# A nanobody against a cartilaginous fish interleukin-18-like protein

The target was an interleukin-18-like protein from Elasmobranchii.

Target sequence: MIKNIYGEVLIAHRDGNAGPVPIFDHRTFAEQTGNDSTNFNLVLYRTQLLKRMPRGIPIVFQIKVAGSDYHMYCTEEGDRKVVKFKEGSAPKNVEDNMKNIIFYQQTFDNTYSQFESAWALGWFLCTEVANRSHILGLKKVEKNQDEMIAVGLENVQ

Starting nanobody, numbered sequentially along the chain: QVQLVESGGGLVQPGGSLRLSCAASGSFSSIKFMGWYRQAPGEQRESVASMFKTGKTYYADSVKGRFTISRDNAKNTVALQMNSLKPEDTAVYYCHAVISYGKRATSYWGQGTQVTVSS

Structure prediction before any mutation:
């Protein structure tokens, strides 16, 4: 499971015929259910994308929702950078034109990681407020470390 | 291990003020943040104000400039000063803490305290 600094769980949430969206929601639900839409798989790549991986381990976030495979990607909507899900499994190999699905896993602190977009260097996965709830978004890191980019990884085994 | 106890809720007229307090008891380790959520009937919970271990604060846009979070480390308390209250601030307010135990972090919640803003 993927958690933010608030202890909320990242959910691939599907409402009707639209594709899933990345939201953060209730910790007690995530602790109890083993909900399939919360079981993210991080696909690791050790490719020519980075020589010695100076920005961290390149990964793709993959999840199965209602029997279909999805993976996370970055794009622009207007002048905002956003995170969405695209149907399909993570590719076997990544190429230079696939930066929008690649994130660099880095250390935030002893407890949390942080994930930099390969598509938008200096931008990190973050907790973002939308309509009084939290969603997964992208944020440019300022001088100081920002708790909103802290991401916890917990095995559900 | 850790319990959070809220106090200070109640009924107030629009434009009024309330101060919520949350005391933490039990065994502490590394507190990553303390803060306040609220939930109105039929609505989703929303984060209202947060204070991280670094002293940084975050506020929901709807309360920015009206609410102030503060912390007393000696008493392990966090407080929320709520000024210029509006009917849309009516909700159950929950104290929330995230405490790290190595590579794991655990959420703790208070029981909630009702705040009602009504003329």
């Amino acid at each position: 499971m993927i958690k933010n600094i608030y202890g909320e769980v990242l959910i691939a949430h599907r409402d009707g015929n639209a594709g899933p969206v990345p939201i953060f929601d209730h910790r007690t639900f995530a602790e109890q259910t083993g909900n399939d839409s919360t079981n993210f798989n991080l696909v690791l790549y050790r490719t020519q994308l980075l020589k010695r991986m100076p920005r961290g381990i390149p990964i793709v976030f993959q999840i199965k929702v209602a029997g279909s495979d999805y993976h996370m990607y970055c794009t622009e909507e207007g002048d905002r950078k956003v995170v969405k899900f695209k149907e399909g499994s993570a590719p076997k190999n990544v190429e230079d034109n696939m930066k929008n699905i690649i994130f660099y896993q880095q250390t935030f602190d002893n407890t949390y990681s942080q994930f930099e977009s390969a598509w938008a260097l200096g931008w990190f996965l973050c907790t973002e407020v939308a309509n009084r709830s939290h969603i997964l978004g992208l944020k440019k890191v300022e001088k100081n470390q920002d708790e909103m980019i802290a991401v916890g990884l917990e095995n559900v085994q | 291990q850790v319990q959070l106890v809220e106090s200070g809720g109640g009924l107030v007229q629009p434009g009024g003020s309330l101060r919520l307090s949350c005391a933490a008891s039990g065994s502490f380790s590394s507190i990553k943040f303390m803060g306040w959520y609220r939930q109105a009937p039929g609505e989703q919970r929303e984060s209202v104000a947060s204070m991280f271990k670094t002293g940084k604060t975050y506020y929901a846009d709807s309360v920015k400039g009206r609410f102030t979070i503060s912390r007393d480390n000696a008493k392990n308390t966090v407080a929320l000063q709520m000024n210029s209250l509006k009917p849309e601030d009516t909700a159950v307010y929950y104290c929330h803490a995230v405490i790290s135990y190595g590579k794991r972090a655990t959420s703790y919640w208070g029981q909630g305290t009702q705040v009602t803003v009504s003329s």

All structures and binding effects described here were predicted by computation, and none was measured.

## CDR3 and the aromatic side chains

In the first trial, leucine in place of Lys103 within the binder's CDR3 was predicted to disfavor binding. Both side chains only grazed the target's Asn110 and Thr111, so the contacts did not explain the loss. Leucine may have been ill suited to a polar edge, where it had little to bury itself against. The starting design remained the template, the best design so far and the basis for the next trial.

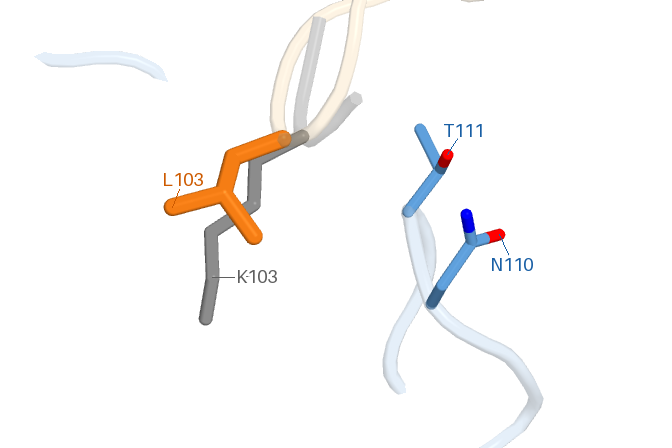
Leucine in place of Lys103 near target Asn110 and Thr111, with the old side chain gray, the new one orange and the target's residues blue. Only one of the repeated predictions is pictured each time, with dashes for its possible hydrogen bonds; the text counts only contacts that most of the models share.

The binder bearing glutamine in place of both Phe33 in CDR1 and Lys103 was predicted to engage the target far less tightly than the template did. Phe33 had packed against the target's Tyr6, but the variant could not be placed reliably on the target. Replacing a hydrophobic ring with a polar amide was a plausible cause, although the effect could not be separated from that of Gln103.

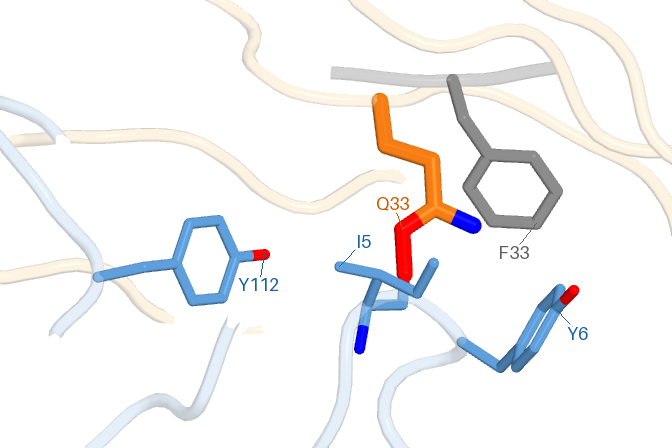
Glutamine in place of Phe33, with target Ile5, Tyr6 and Tyr112.

With tryptophan in place of Phe52 and phenylalanine in place of Tyr58, both in CDR2, predicted binding fell far short of the template's. Phe52 had rested on the target's Ile5, Glu147 and Met148, and Tyr58 on Met148. No dependable pose emerged for the variant. The larger indole may have crowded the site, but the loss of the tyrosine hydroxyl could also have contributed.

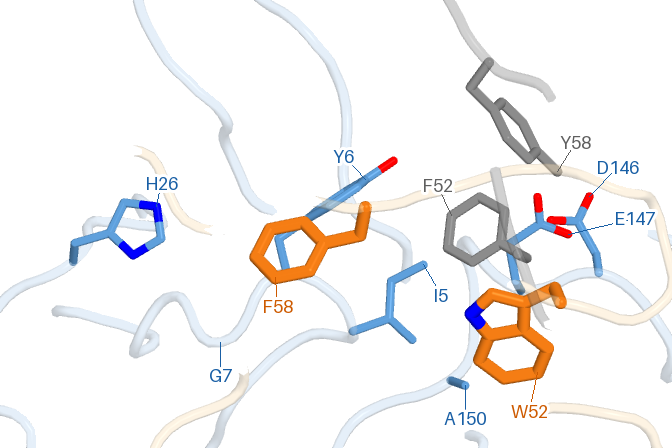
Tryptophan in place of Phe52 and phenylalanine in place of Tyr58, with target residues including Ile5, Tyr6, Asp146 and Glu147.

Alanine in place of Val98 and glutamine in place of Arg104, both in CDR3, amounted to a predicted setback. Valine had packed against the target's Tyr6, whereas alanine only brushed Ile5 and Tyr112. Arg104 had lain loosely by target Thr111 and Glu154, and glutamine stayed near Thr111 alone. Either the lost packing or the lost charge might have been responsible, and a new contact between binder Tyr58 and target Val129 did not compensate.

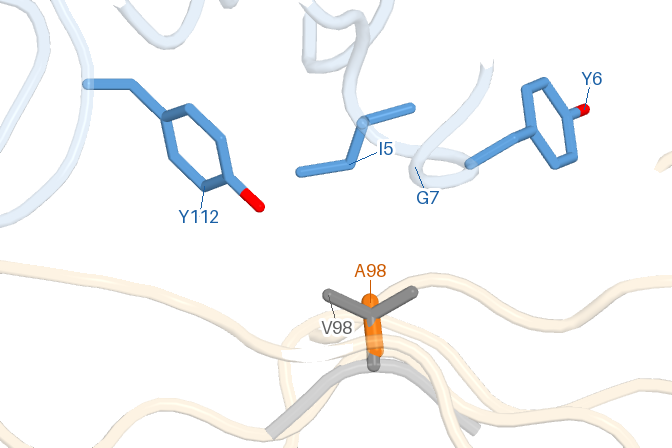
Alanine in place of Val98, with target Ile5, Tyr6, Gly7 and Tyr112.

## The CDR2 face and its CDR3 partners

Proline in place of Phe52 and valine in place of Tyr58 together had a neutral influence on predicted binding. Proline kept the packing on target Glu147 but gave up Ile5 and Met148, while valine made only glancing contacts. Elsewhere, binder Phe33 picked up target Ile5, Lys32 formed a hydrogen bond to target Asn110, and the backbone of Lys53 formed one to Glu147. These gains may have offset the losses, suggesting that the CDR2 rings were not indispensable. The template was kept.

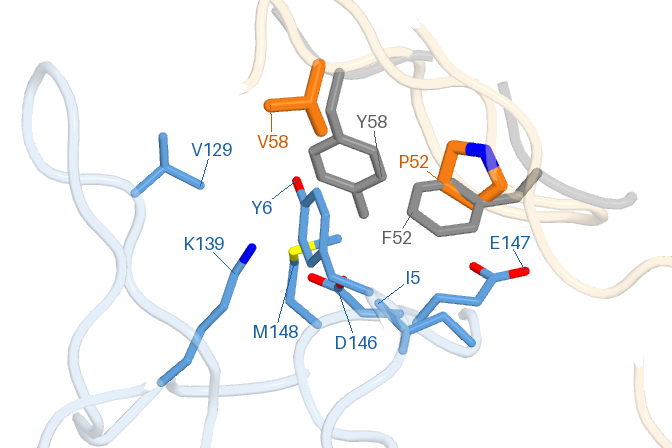
Proline in place of Phe52 and valine in place of Tyr58, with target residues including Ile5, Val129, Glu147 and Met148.

The binder bearing tryptophan in place of Phe52 and glutamine in place of Lys103 was expected to bind far less tightly than the template. Nothing could be said with confidence about what replaced the packing of Phe52 on target Ile5, Glu147 and Met148, because the pose was uncertain. Each substitution had already appeared in a pair with a large loss, so both were suspect, though neither had been tested alone.

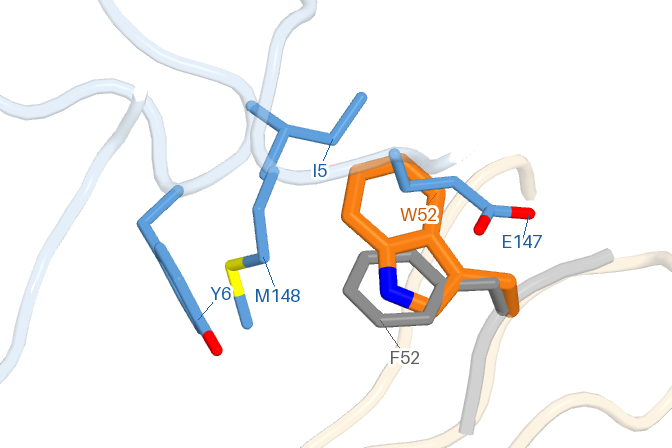
Tryptophan in place of Phe52, with the variant laid onto the template's pose beside target Ile5, Tyr6, Glu147 and Met148.

The variant with phenylalanine in place of Tyr58 and glutamine in place of Ser100 underperformed the template by a wide margin in predicted binding. In the template, Tyr58 packed on the target's Met148, and Ser100 in CDR3 hydrogen-bonded to its Thr111. The variant again lacked a trustworthy pose. Glutamine can also form hydrogen bonds, but its longer reach may not have suited the space that serine occupied.

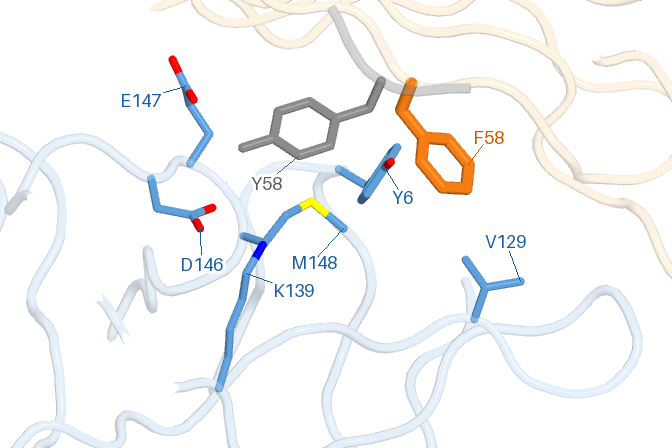
Phenylalanine in place of Tyr58, with target residues including Val129, Glu147 and Met148.

## Along CDR3

Aspartate in place of Ser107 was, in predicted terms, a neutral change. Serine had skimmed the target's Tyr6 and Gly7, and aspartate skimmed Tyr6 and His26. The position apparently tolerated a negative charge, but the carboxylate found no firm partner, and it was not adopted.

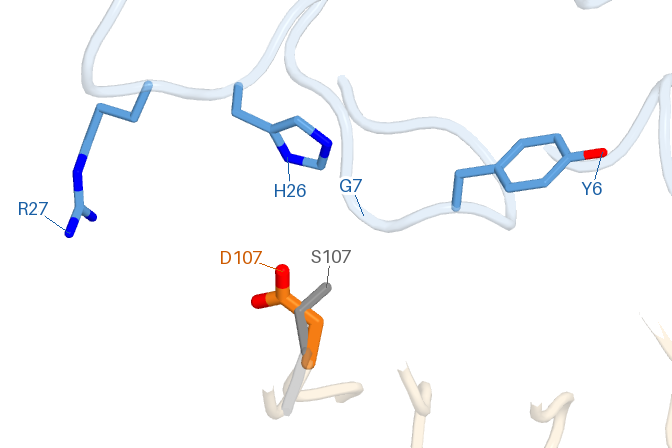
Aspartate in place of Ser107, with target Tyr6, Gly7, His26 and Arg27.

Phenylalanine in place of Tyr58, together with leucine in place of Ala105, was predicted to disfavor binding. Phe58 preserved the packing on target Met148. Alanine had made only slight contact, whereas leucine packed on target Lys3, Thr111 and Tyr112, and its backbone hydrogen-bonded to Lys3 and Glu154. Binder Lys32 and Lys56 also gained contacts, but the backbone hydrogen bond from binder Gly102 to target Thr111 disappeared. That loss or the missing hydroxyl at position 58 may have outweighed the richer packing.

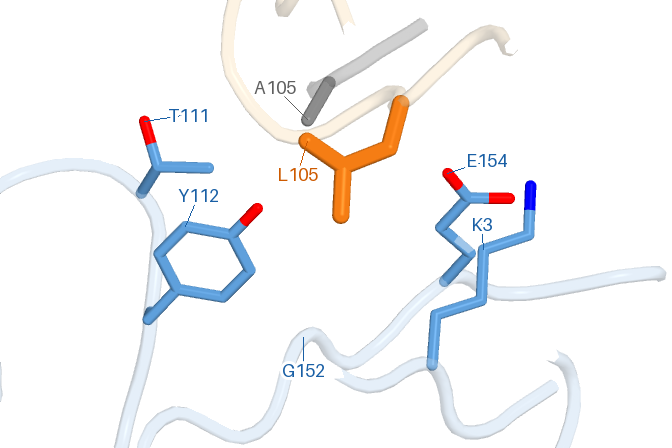
Leucine in place of Ala105, with target Lys3, Thr111, Tyr112, Gly152 and Glu154.

The binder bearing tyrosine in place of Ser100 was predicted to engage the target far less tightly than the template did. Tyrosine traded the hydrogen bond to target Thr111 for one to Asp109 and packed on Thr111 and Tyr112. Binder Lys32 also reached target Ile5, and Lys56 formed a salt bridge with Asp146. These contacts gave no obvious reason for so large a loss. Taken with the glutamine variant, the result suggested that position 100 needed a small side chain.

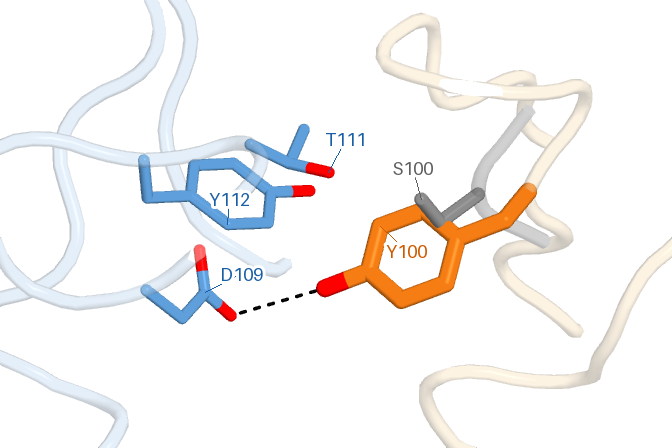
Tyrosine in place of Ser100, with target Asp109, Thr111 and Tyr112.

## Around the target's Ile5 and Tyr6

The variant with arginine in place of Ser50 and leucine in place of Phe52 underperformed the template in predicted binding. Where serine had scarcely met the target's Tyr6, arginine packed against it and hydrogen-bonded to His134. Leucine lay against target Ile5, Tyr6 and Glu147 but no longer Met148. Binder Tyr58 also left Met148, and the salt bridge between framework Glu43 and target Arg132 was lost. The pair thus seemed to gain local contacts at the expense of others.

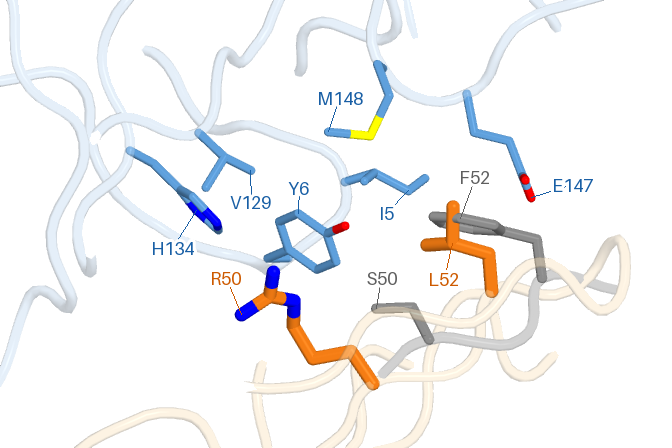
Arginine in place of Ser50 and leucine in place of Phe52, with target residues including Tyr6, His134, Glu147 and Met148.

Tryptophan in place of Phe33 and threonine in place of Ser107 produced a predicted setback. The indole kept the packing on target Tyr6, extended it to Ile5 and hydrogen-bonded to the Ile5 backbone, while binder Lys32 gained a hydrogen bond to target Asn110. Threonine, like serine, stayed at the fringe of target Tyr6 and Gly7. The contacts did not account for the decline, though the bulk of tryptophan was a possible cause.

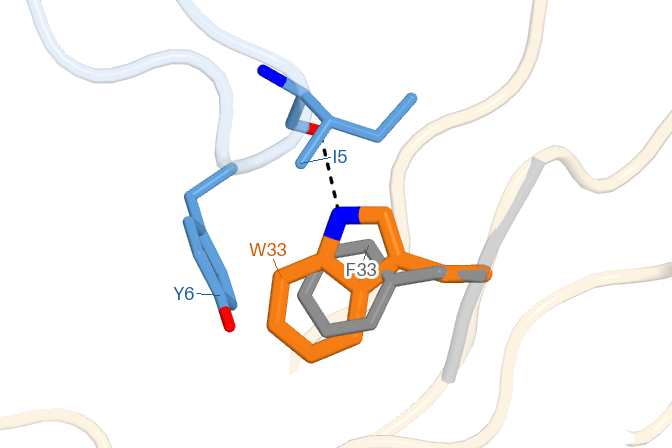
Tryptophan in place of Phe33, with target Ile5 and Tyr6.

Proline in place of Val98 within CDR3 was predicted to disfavor binding. The packing on target Tyr6 gave way to a faint contact with Ile5, against which binder Phe33 now also packed. Proline restricts the backbone and lacks an amide hydrogen, which may have added to the cost. Since alanine here had also lost Tyr6, the simplest inference was that valine's branched side chain supplied useful packing.

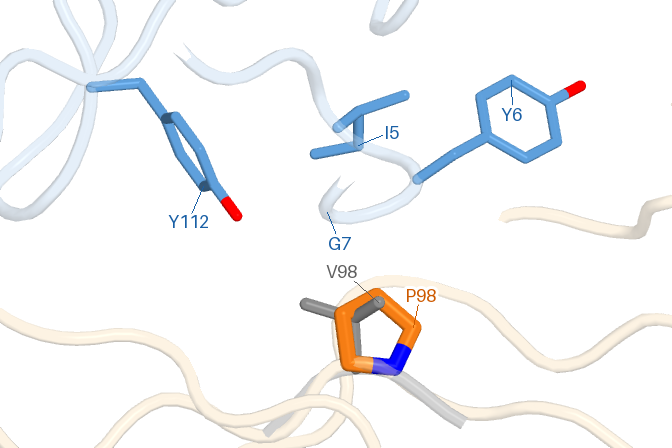
Proline in place of Val98, with target Ile5, Tyr6, Gly7 and Tyr112.

## The rim and center of the interface

The binder bearing serine in place of Thr54 in CDR2 and asparagine in place of Ser107 was predicted to engage the target more tightly than the template did. Ser54 kept threonine's hydrogen bond to target Glu147 and added one through its own backbone. Asn107 turned a marginal contact into packing on target Gly7 and a hydrogen bond to its backbone. Unlike aspartate, asparagine can donate a side-chain hydrogen bond, which may explain why it engaged there. Either substitution could have supplied the gain, and both passed into the new template.

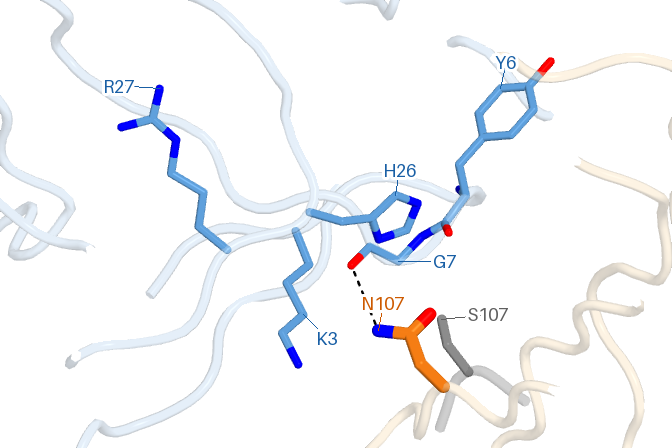
Asparagine in place of Ser107, with target residues including Tyr6, Gly7 and His26.

The variant with arginine in place of Lys32 in CDR1 and isoleucine in place of Ala105 outperformed this template in predicted binding. Arginine preserved the salt bridge with target Asp109 and the packing on Tyr112. Isoleucine kept alanine's backbone hydrogen bond to target Glu154, added one to Lys3 and packed on Lys3, Thr111 and Tyr112. Binder Val98 gained packing on target Gly7, while Lys103 settled against Thr111 and hydrogen-bonded to the backbone of Asn110.

Leucine at position 105 had made the same contacts, but with a different partner substitution, in another template and with loss of the Gly102 hydrogen bond. The gain therefore could not be assigned to isoleucine alone. Both substitutions were carried forward.

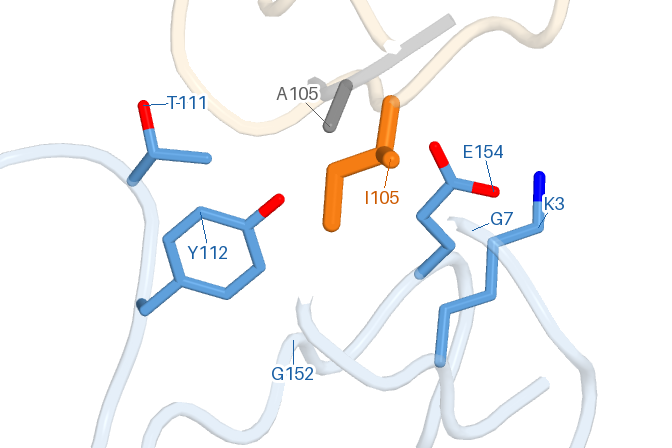
Isoleucine in place of Ala105, with target residues including Lys3, Thr111, Tyr112 and Glu154.

Isoleucine in place of Phe33 was a predicted improvement, and it was retained. Both residues packed on target Tyr6, but with isoleucine the binder's His96 regained a hydrogen bond to the Tyr6 backbone that had been present in the starting design. A compact hydrophobic side chain may have let the surfaces fit more closely, a reading consistent with the losses in the pairs containing polar glutamine or bulky tryptophan.

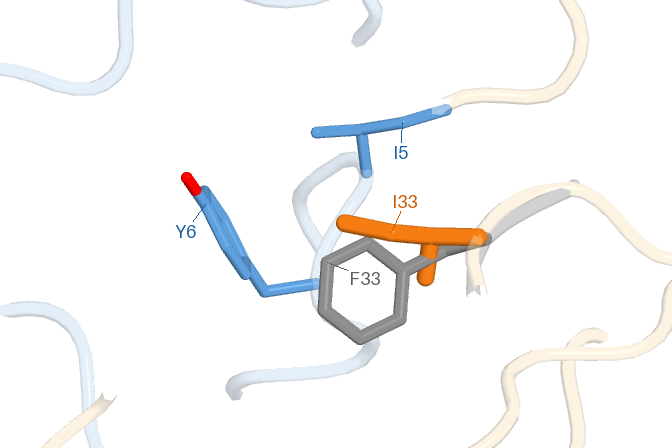
Isoleucine in place of Phe33, with target Ile5 and Tyr6.

## The assembled interface

The best design overall carried Arg32, Ile33, Ser54, Ile105 and Asn107. Its predicted binding was far better than that of the starting nanobody, and its interface was modelled with confidence.

Final sequence: QVQLVESGGGLVQPGGSLRLSCAASGSFSSIRIMGWYRQAPGEQRESVASMFKSGKTYYADSVKGRFTISRDNAKNTVALQMNSLKPEDTAVYYCHAVISYGKRITNYWGQGTQVTVSS

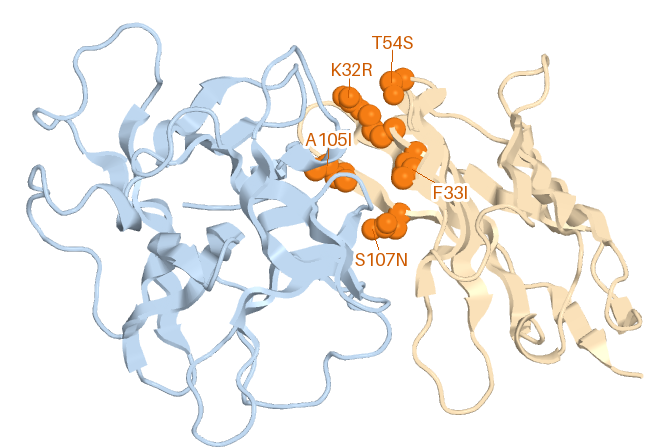
The final complex, with the target pale blue, the binder pale orange and the side chains that differ from the start shown as orange spheres.

The predictions favored moderately sized hydrophobic side chains around the target's Ile5, Tyr6 and Gly7, supplied by binder Ile33, Phe52 and Val98, with His96 and Asn107 hydrogen-bonding to the target backbone. Beside the target's Asp109 to Tyr112 loop, they favored a positive charge at binder position 32, a small serine at 100, lysine at 103 and an intact backbone hydrogen bond from Gly102. Ile105 packed between that loop and the target strands bearing Lys3 and Glu154.

At the rim, the favored design offered the small hydroxyl-bearing Ser54 to target Glu147. Its framework also took part, with Glu43 and Glu46 forming salt bridges to target Arg132, and Tyr37 and Trp109 packing on His26.

The predictions argued most directly against tyrosine at binder position 100, proline at 98 and leucine at 103. Tryptophan at 33 or 52, glutamine at 33, 100 or 103, and phenylalanine at 58 were disfavored only in pairs, and so with less certainty. Extra contacts did not by themselves improve predicted binding, and the favored substitutions were those that kept the existing interactions while adding to them.